The target is a nucleotidyltransferase domain-containing protein from Atribacterota.

Target sequence: MIKENVGNLLKEMLQEVDYKEIILFGSRARGDYSEKSDHDILIVMKNNLTIREKMELSSILRKKLAKEGIDADFIIKSKKEINYYKTKIGNVVREVLKEGIRL

Starting nanobody (VHH) sequence, numbered sequentially rather than by an antibody scheme: QVQLQESGGGLVQAGGSLRLSCAASERIDDSYSVGWFRQAPGREREFLAQIHLRFGIKYYAESVKDRTTISRDNAKNTVYLEMNNLNADDTGIYFCAAGDSDSRMDSDGAIYWGQGTQVTVSS

Predicted structure:
């Protein structure tokens, strides 16, 4: 229910963004969250974004979700970046691959 | 310097639709949003909608969101506002504005303003 609500909101917000997938991870994906827990969200982009463009998109989405009463943290990576970082120990991509739920 | 020009205003019958255009004299930085405001006689200027130029992420005022669509054509440096099911309360001067805010723009946060286009809704 709550997962579907956040997923629907994000898909609507990102209608014109060229993303491949939106993945929930962290405590809400594992099911061990409280109602006050942040939503940890990875957006997989079709193409690379610069660091500034990633920060810009993340800030916009965080502010829009906050208006709906939803606290979210975003990680934005291209498919190329996912493939690179999935082999790096300590990188969050490994956590997402372990427990992520496609929204 | 960027100049914004509204067009598409005029007289519209109640129940009808309008399509406004906001054309920029040159390309606006993609980190900017372009929004629409309106001002009825004797009232404060009110936010209607905005669209982020890079990502196309949109905001709508609750009062009009069910009958309003904002869109952009970056190749033409133009943002459009379509509004359906017009009534007399929609009469006013419609302004486009641009700003670099990451959130919903207010009228004080806009950097560039158009001159406005009159929309008059008749019964």
């Amino acid at each position: 229910m709550i997962k579907e609500n956040v997923g629907n909101l994000l898909k609507e917000m990102l209608q014109e963004v060229d993303y491949k997938e939106i993945i929930l991870f962290g405590s809400r994906a594992r099911g061990d969250y409280s109602e006050k827990s942040d939503h940890d969200i990875l957006i997989v982009m079709k193409n690379n974004l610069t660091i500034r463009e990633k920060m810009e998109l993340s800030s916009i989405l965080r502010k829009k979700l906050a208006k709906e009463g939803i606290d979210a943290d975003f990680i934005i990576k291209s498919k190329k970046e996912i493939n690179y970082y999935k082999t790096k120990i300590g990188n969050v991509v490994r956590e997402v691959l372990k427990e992520g739920i496609r929204l | 310097q960027v100049q914004l020009q509204e067009s598409g205003g005029g007289l519209v019958q109640a129940g009808g639709s309008l399509r406004l255009s906001c054309a920029a004299s040159e390309r606006i930085d993609d980190s900017y949003s372009v929004g629409w405001f309106r001002q009825a006689p004797g009232r404060e200027r009110e936010f209607l909608a905005q669209i982020h130029l890079r990502f196309g992420i949109k905001y709508y005022a609750e009062s009009v969101k069910d009958r309003t669509t904002i869109s952009r054509d970056n190749a033409k440096n133009t943002v459009y506002l379509e509004m359906n099911n017009l009534n007399a309360d929609d009469t006013g001067i419609y302004f486009c504005a641009a700003g670099d805010s990451d959130s919903r723009m207010d009228s004080d946060g806009a950097i560039y303003w158009g001159q406005g286009t009159q929309v008059t809704v008749s019964s």

All structures and binding effects described here are predicted by computation, and none has been measured.

The first candidate makes two changes in the binder's CDR2, H52S and Y59V, and ranks far worse than the starting design. Originally, H52 hydrogen-bonds to the target's E56 and rests against E56 and I60, while Y59 lies against the target's K64. With the smaller residues, no reliable binding mode emerges. Serine and valine probably cannot reach as far as the rings they replace, although their effects cannot be separated. The starting design remains the incumbent.

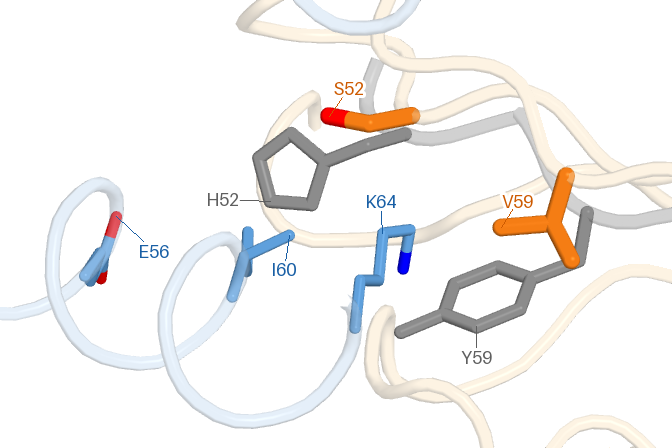
H52S and Y59V beside target E56, I60 and K64, with old side chains in gray, new ones in orange and target residues in blue. In every panel, a dashed line is a polar contact in that particular model; some don't hold up in repeat predictions, and the text doesn't count them.

The second candidate combines S31V in CDR1 with F55L, G56I and K58R in CDR2. Predicted binding is much weaker. In the incumbent, F55 nestles among the target's V17, L49, E53, E56 and L57, and K58 forms a salt bridge to target E16 and a backbone hydrogen bond to target K64. Binder residues S31 and G56 are peripheral. The candidate cannot be placed with confidence, perhaps because leucine fills the phenylalanine's site poorly or because isoleucine strains a loop that had a flexible glycine.

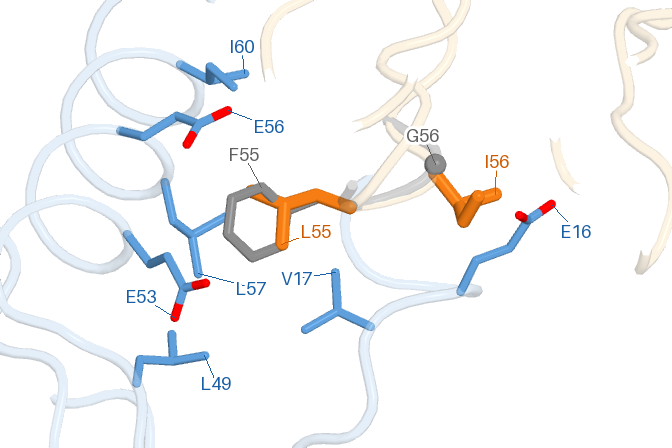
F55L and G56I, overlaid on the earlier design's pose, near target E16, V17, L49 and L57.

With G99S and S107P, both in CDR3, predicted affinity rises. Neither position keeps a stable contact with the target before or after, so direct contacts do not explain the gain. Removing a glycine and adding a proline both restrict a backbone, which may help hold the loop in a useful shape. Both changes pass into the new incumbent.

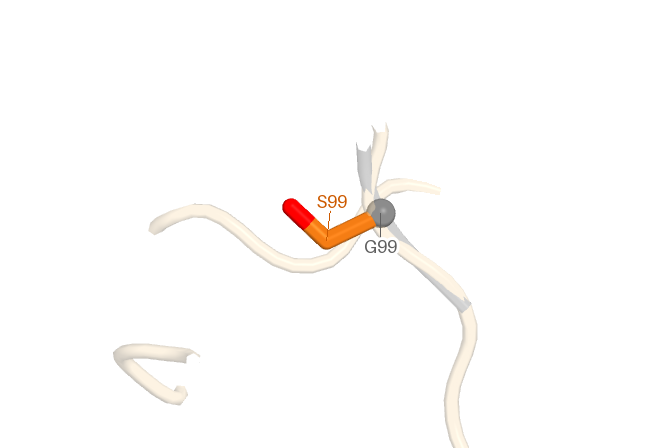
G99S, with no target residue near enough to be drawn.

The next candidate carries R54Q in CDR2 and D102G in CDR3, and the modelled interface deteriorates. R54 forms salt bridges with the target's E53 and E56, whereas neutral glutamine only touches and hydrogen-bonds to E53. Glycine at 102 gives up the aspartate's hydrogen bond to target S59 and its packing against S59 and I60. The binder's H52 and F55 also lose packing against the glutamates. A new hydrogen bond from binder S103 to target K63 apparently does not compensate, and the incumbent stands.

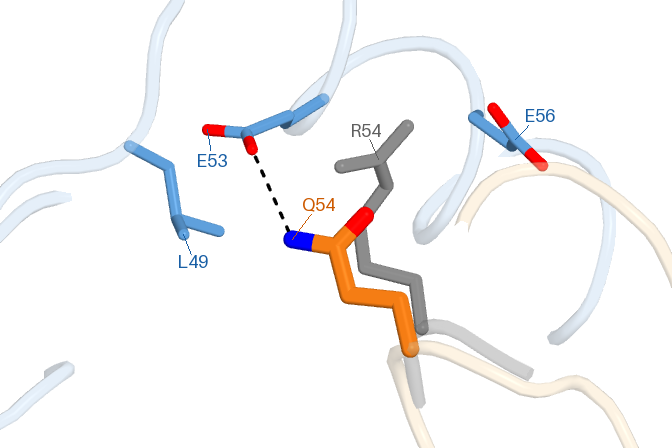
R54Q with target L49, E53 and E56.

When R54N, F55L and Y59V in CDR2 are joined by S103D in CDR3, predicted binding is sharply reduced. The incumbent uses R54 to pair with the target's glutamates, F55 to cover the neighbouring hydrophobic patch and Y59 to lean on target K64, while S103 only grazes target K63. No dependable complex is found for the candidate. Shortening three contacting side chains at once is a likely cause, but no single change can be blamed.

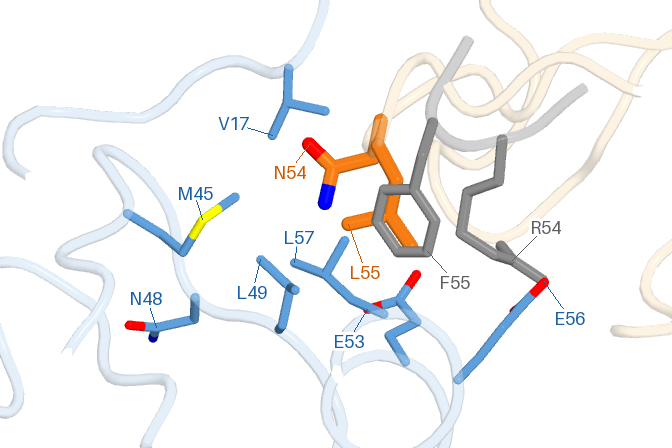
F55L and R54N among target residues including V17, L49, E53, E56 and L57.

H52P and G56D, both in CDR2, give a candidate that ranks far worse. Its position on the target is uncertain, so any explanation rests on the incumbent. Proline cannot reproduce the histidine's hydrogen bond to target E56 and may distort the loop. Aspartate at binder position 56 would also bring a negative charge near the target's E16, where repulsion is plausible.

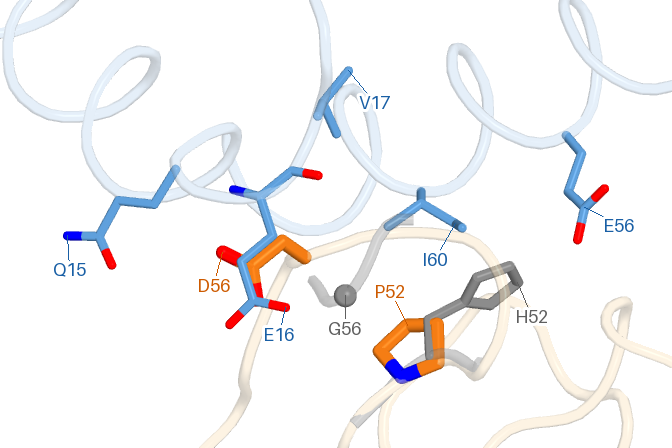
H52P and G56D, superimposed on the earlier design's pose, with target E16, E56 and I60.

Pairing S31G in CDR1 with F55L in CDR2 makes predicted affinity fall steeply, and no trustworthy pose remains. The incumbent's S31 only skims target E56, whereas F55 is in broad contact with the patch around target V17, L49 and L57. All three candidates containing F55L fare similarly, which suggests that this site needs the size and flat face of a ring as well as hydrophobicity. The change is never tested alone, however.

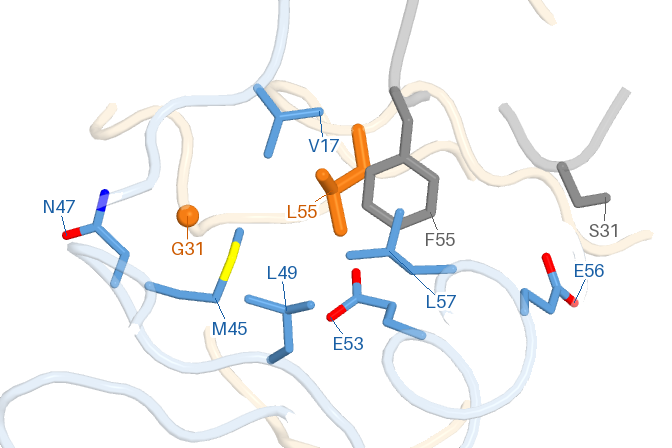
F55L and S31G with target V17, L49, E53, E56 and L57.

The eighth candidate introduces two arginines, D30R in CDR1 and G56R in CDR2. Predicted binding is weaker. Position 30 stays at the margin of target E56. R56 packs against target E16 and forms a salt bridge that glycine could not, but the binder's framework residue R72 loses its own bridge to that glutamate. The new ion pair thus seems to displace an existing one, possibly at some cost to the loop's shape. Neither change is kept.

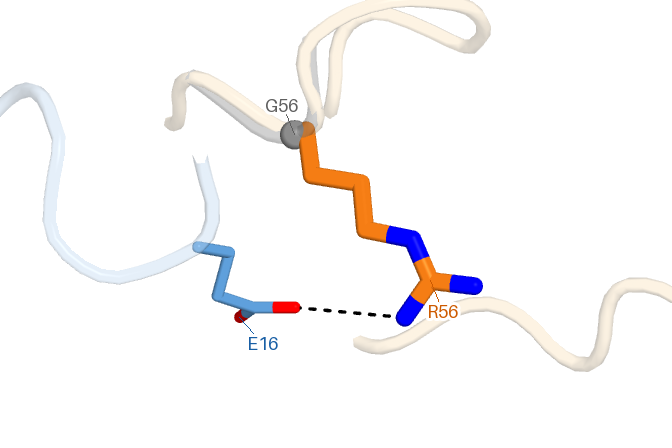
G56R next to target E16.

With S33F in CDR1 and S103G in CDR3, the modelled interface improves. S33 has no lasting contact, but phenylalanine reaches the target's I60, a nonpolar helix residue well suited to an aromatic partner. Position 103 still only brushes target K63, while the neighbouring binder residue D102 exchanges its packing on I60 for a salt bridge with K63. Either the added hydrophobic contact or the adjustment of CDR3 could account for the gain. This candidate becomes the incumbent.

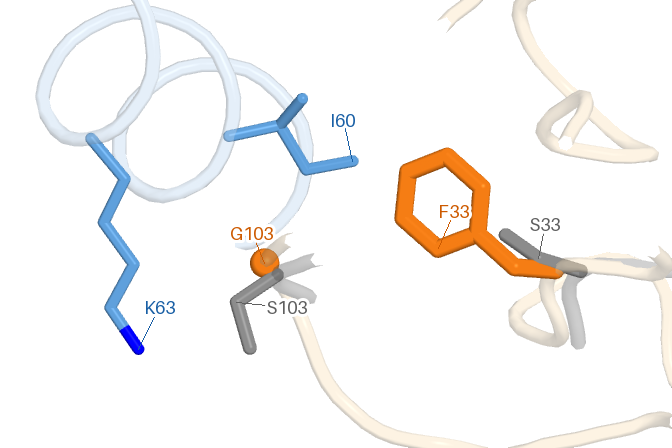
S33F and S103G with target I60 and K63.

The tenth candidate brings together D30L in CDR1 and D102L, G109T and A110V in CDR3, and predicted binding is stronger. Of these positions, only 102 steadily engages the target. Leucine surrenders the aspartate's hydrogen bond to target S59 and salt bridge to target K63, and settles against I60 instead. Covering this nonpolar surface may be worth more than exposed polar contacts, though the other changes could contribute indirectly. The binder's R104 now lies near the similarly charged target K67. All four changes are carried forward.

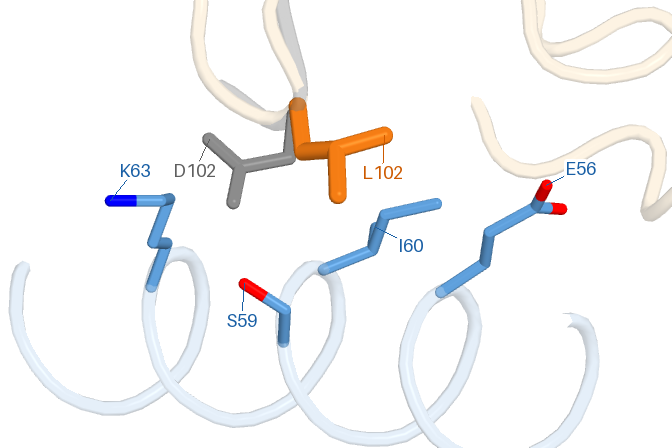
D102L with target E56, S59, I60 and K63.

R54Y in CDR2 and L102F in CDR3 together cause a large fall in predicted affinity. Tyrosine lacks the charge with which R54 pairs with target E53 and E56, and phenylalanine may be too bulky where L102 meets target I60. The candidate has no well-defined placement against which to check either idea, but every replacement of R54 so far has removed its charge and accompanied a worse ranking.

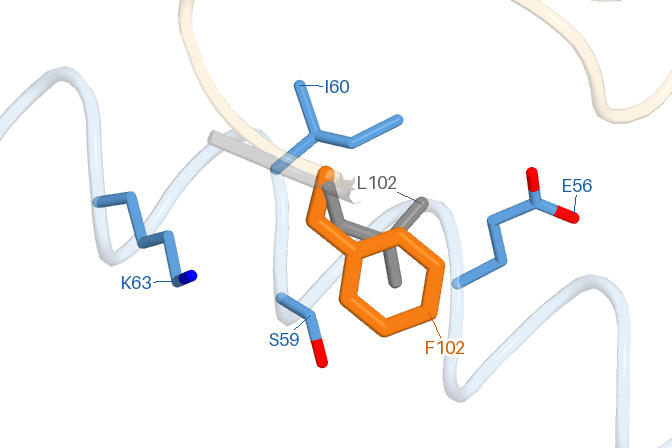
L102F alongside target E56, S59, I60 and K63.

Another candidate combines F33G in CDR1 with F55K, G56Q and Y59W in CDR2. It ranks far below the incumbent, and its binding mode is unresolved. Glycine removes the ring that covers target I60, and lysine would put a charge against the target's V17, L49 and L57. Both are plausible causes, while the effects of glutamine near target E16 and tryptophan near target K64 cannot be judged.

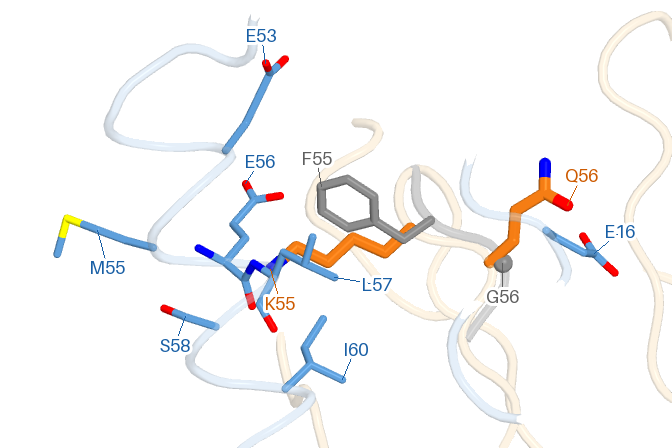
F55K and G56Q, laid over the earlier design's pose, near target E16, E53, E56 and L57.

After K58N in CDR2 and R104K in CDR3, predicted binding is essentially unchanged. Asparagine loses the salt bridge to target E16 but retains the backbone hydrogen bond to target K64. Lysine at 104 makes only glancing contact with target K67, and the binder's Y59 and L102 gain packing on target K67 and E56, respectively. Either the lost bridge matters little or these gains offset it. The incumbent is retained.

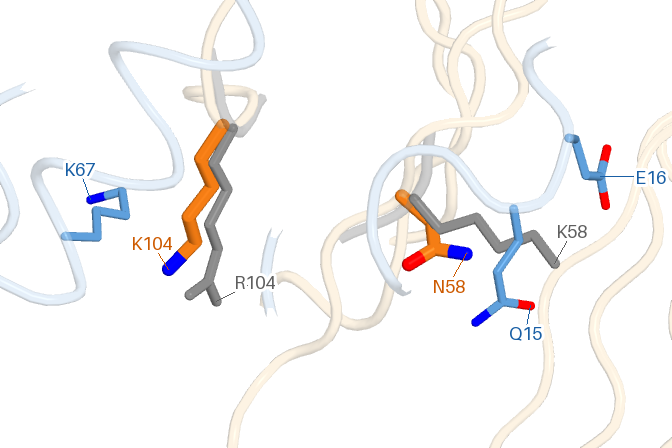
K58N and R104K with target Q15, E16 and K67.

The candidate with R104E and D108E, both in CDR3, ranks about level with the incumbent. Reversing the charge at 104 removes the positive charge beside target K67, but the glutamate scarcely reaches that lysine and forms no salt bridge. Position 108 has no stable contact with either side chain. The apparent repulsion therefore seems to cost little, and the changes are not adopted.

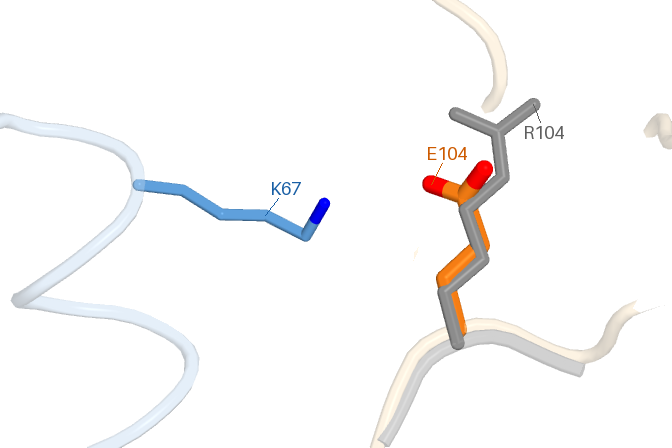
R104E beside target K67.

Four CDR3 changes, S99T, D100N, D108E and I111T, leave predicted affinity about where it was. None of these positions holds a steady contact with the target in either design. The binder's L102 gains some packing against target E56, without evident benefit. This part of the loop appears to tolerate modest substitutions, and the incumbent stays.

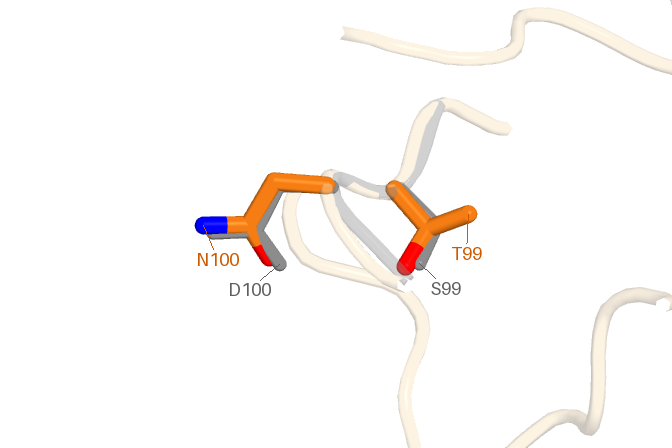
S99T and D100N, with no target residue close enough to show.

The sixteenth candidate carries F33W in CDR1, Y59W in CDR2, and G103F and R104M in CDR3. Predicted binding is much weaker. W33 still rests on target I60, W59 extends from target K64 to K67, F103 packs against target K63 where glycine hardly reached, and M104 only brushes K67. These contacts do not explain the loss. The larger rings may crowd the interface, or CDR3 may need a small residue at 103, but added contact evidently does not ensure a better ranking.

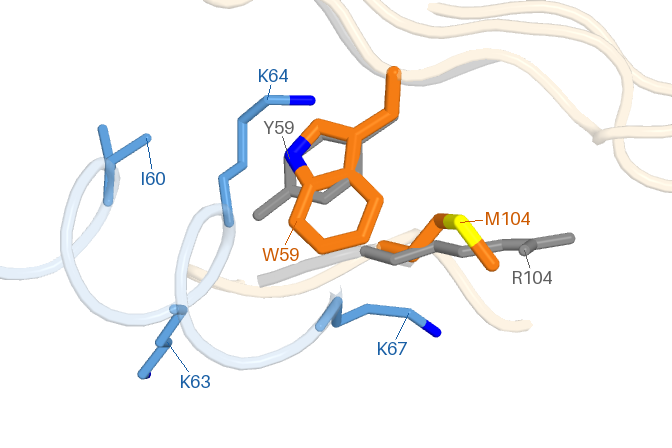
Y59W and R104M with target I60, K63, K64 and K67.

The best design overall is the tenth candidate, which carries D30L, S33F, G99S, D102L, S103G, S107P, G109T and A110V. It ranks far better than the starting design, and its interface is predicted with confidence.

Final sequence: QVQLQESGGGLVQAGGSLRLSCAASERIDLSYFVGWFRQAPGREREFLAQIHLRFGIKYYAESVKDRTTISRDNAKNTVYLEMNNLNADDTGIYFCAASDSLGRMDPDTVIYWGQGTQVTVSS

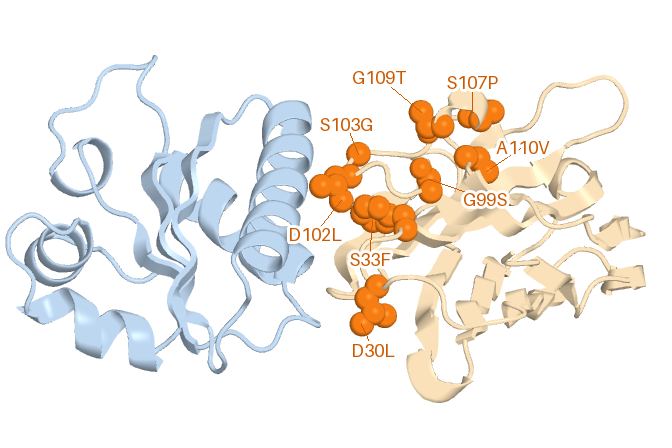
The whole final complex, with the target in pale blue, the binder in pale orange and side chains that differ from the start as orange spheres.

Against this target, the predictions favor a binder anchored by the original CDR2. That means an aromatic ring at 55 against the target's V17, L49 and L57, and a positive side chain at 54 facing its E53 and E56. The binder's H52, I57 and Y59 cover target I60 and K64, while K58 and framework R72 pair with target E16, the K58 bridge appearing the more dispensable. The predictions also favor more nonpolar cover for target I60, supplied by F33 and L102, and a CDR3 containing S99 and P107, whose benefit is presumably indirect. Binder positions 104 and 108 appear tolerant.

The predictions disfavor designs that neutralize R54, replace F55 with leucine or lysine, substitute H52, G56 or Y59, or add bulkier rings at 33, 102 and 103. Because every candidate alters several residues, these preferences are inferences from groups of changes. Taken together, they point to preserving the charged and aromatic contacts of CDR2 while surrounding the target's I60 with moderately sized hydrophobic side chains.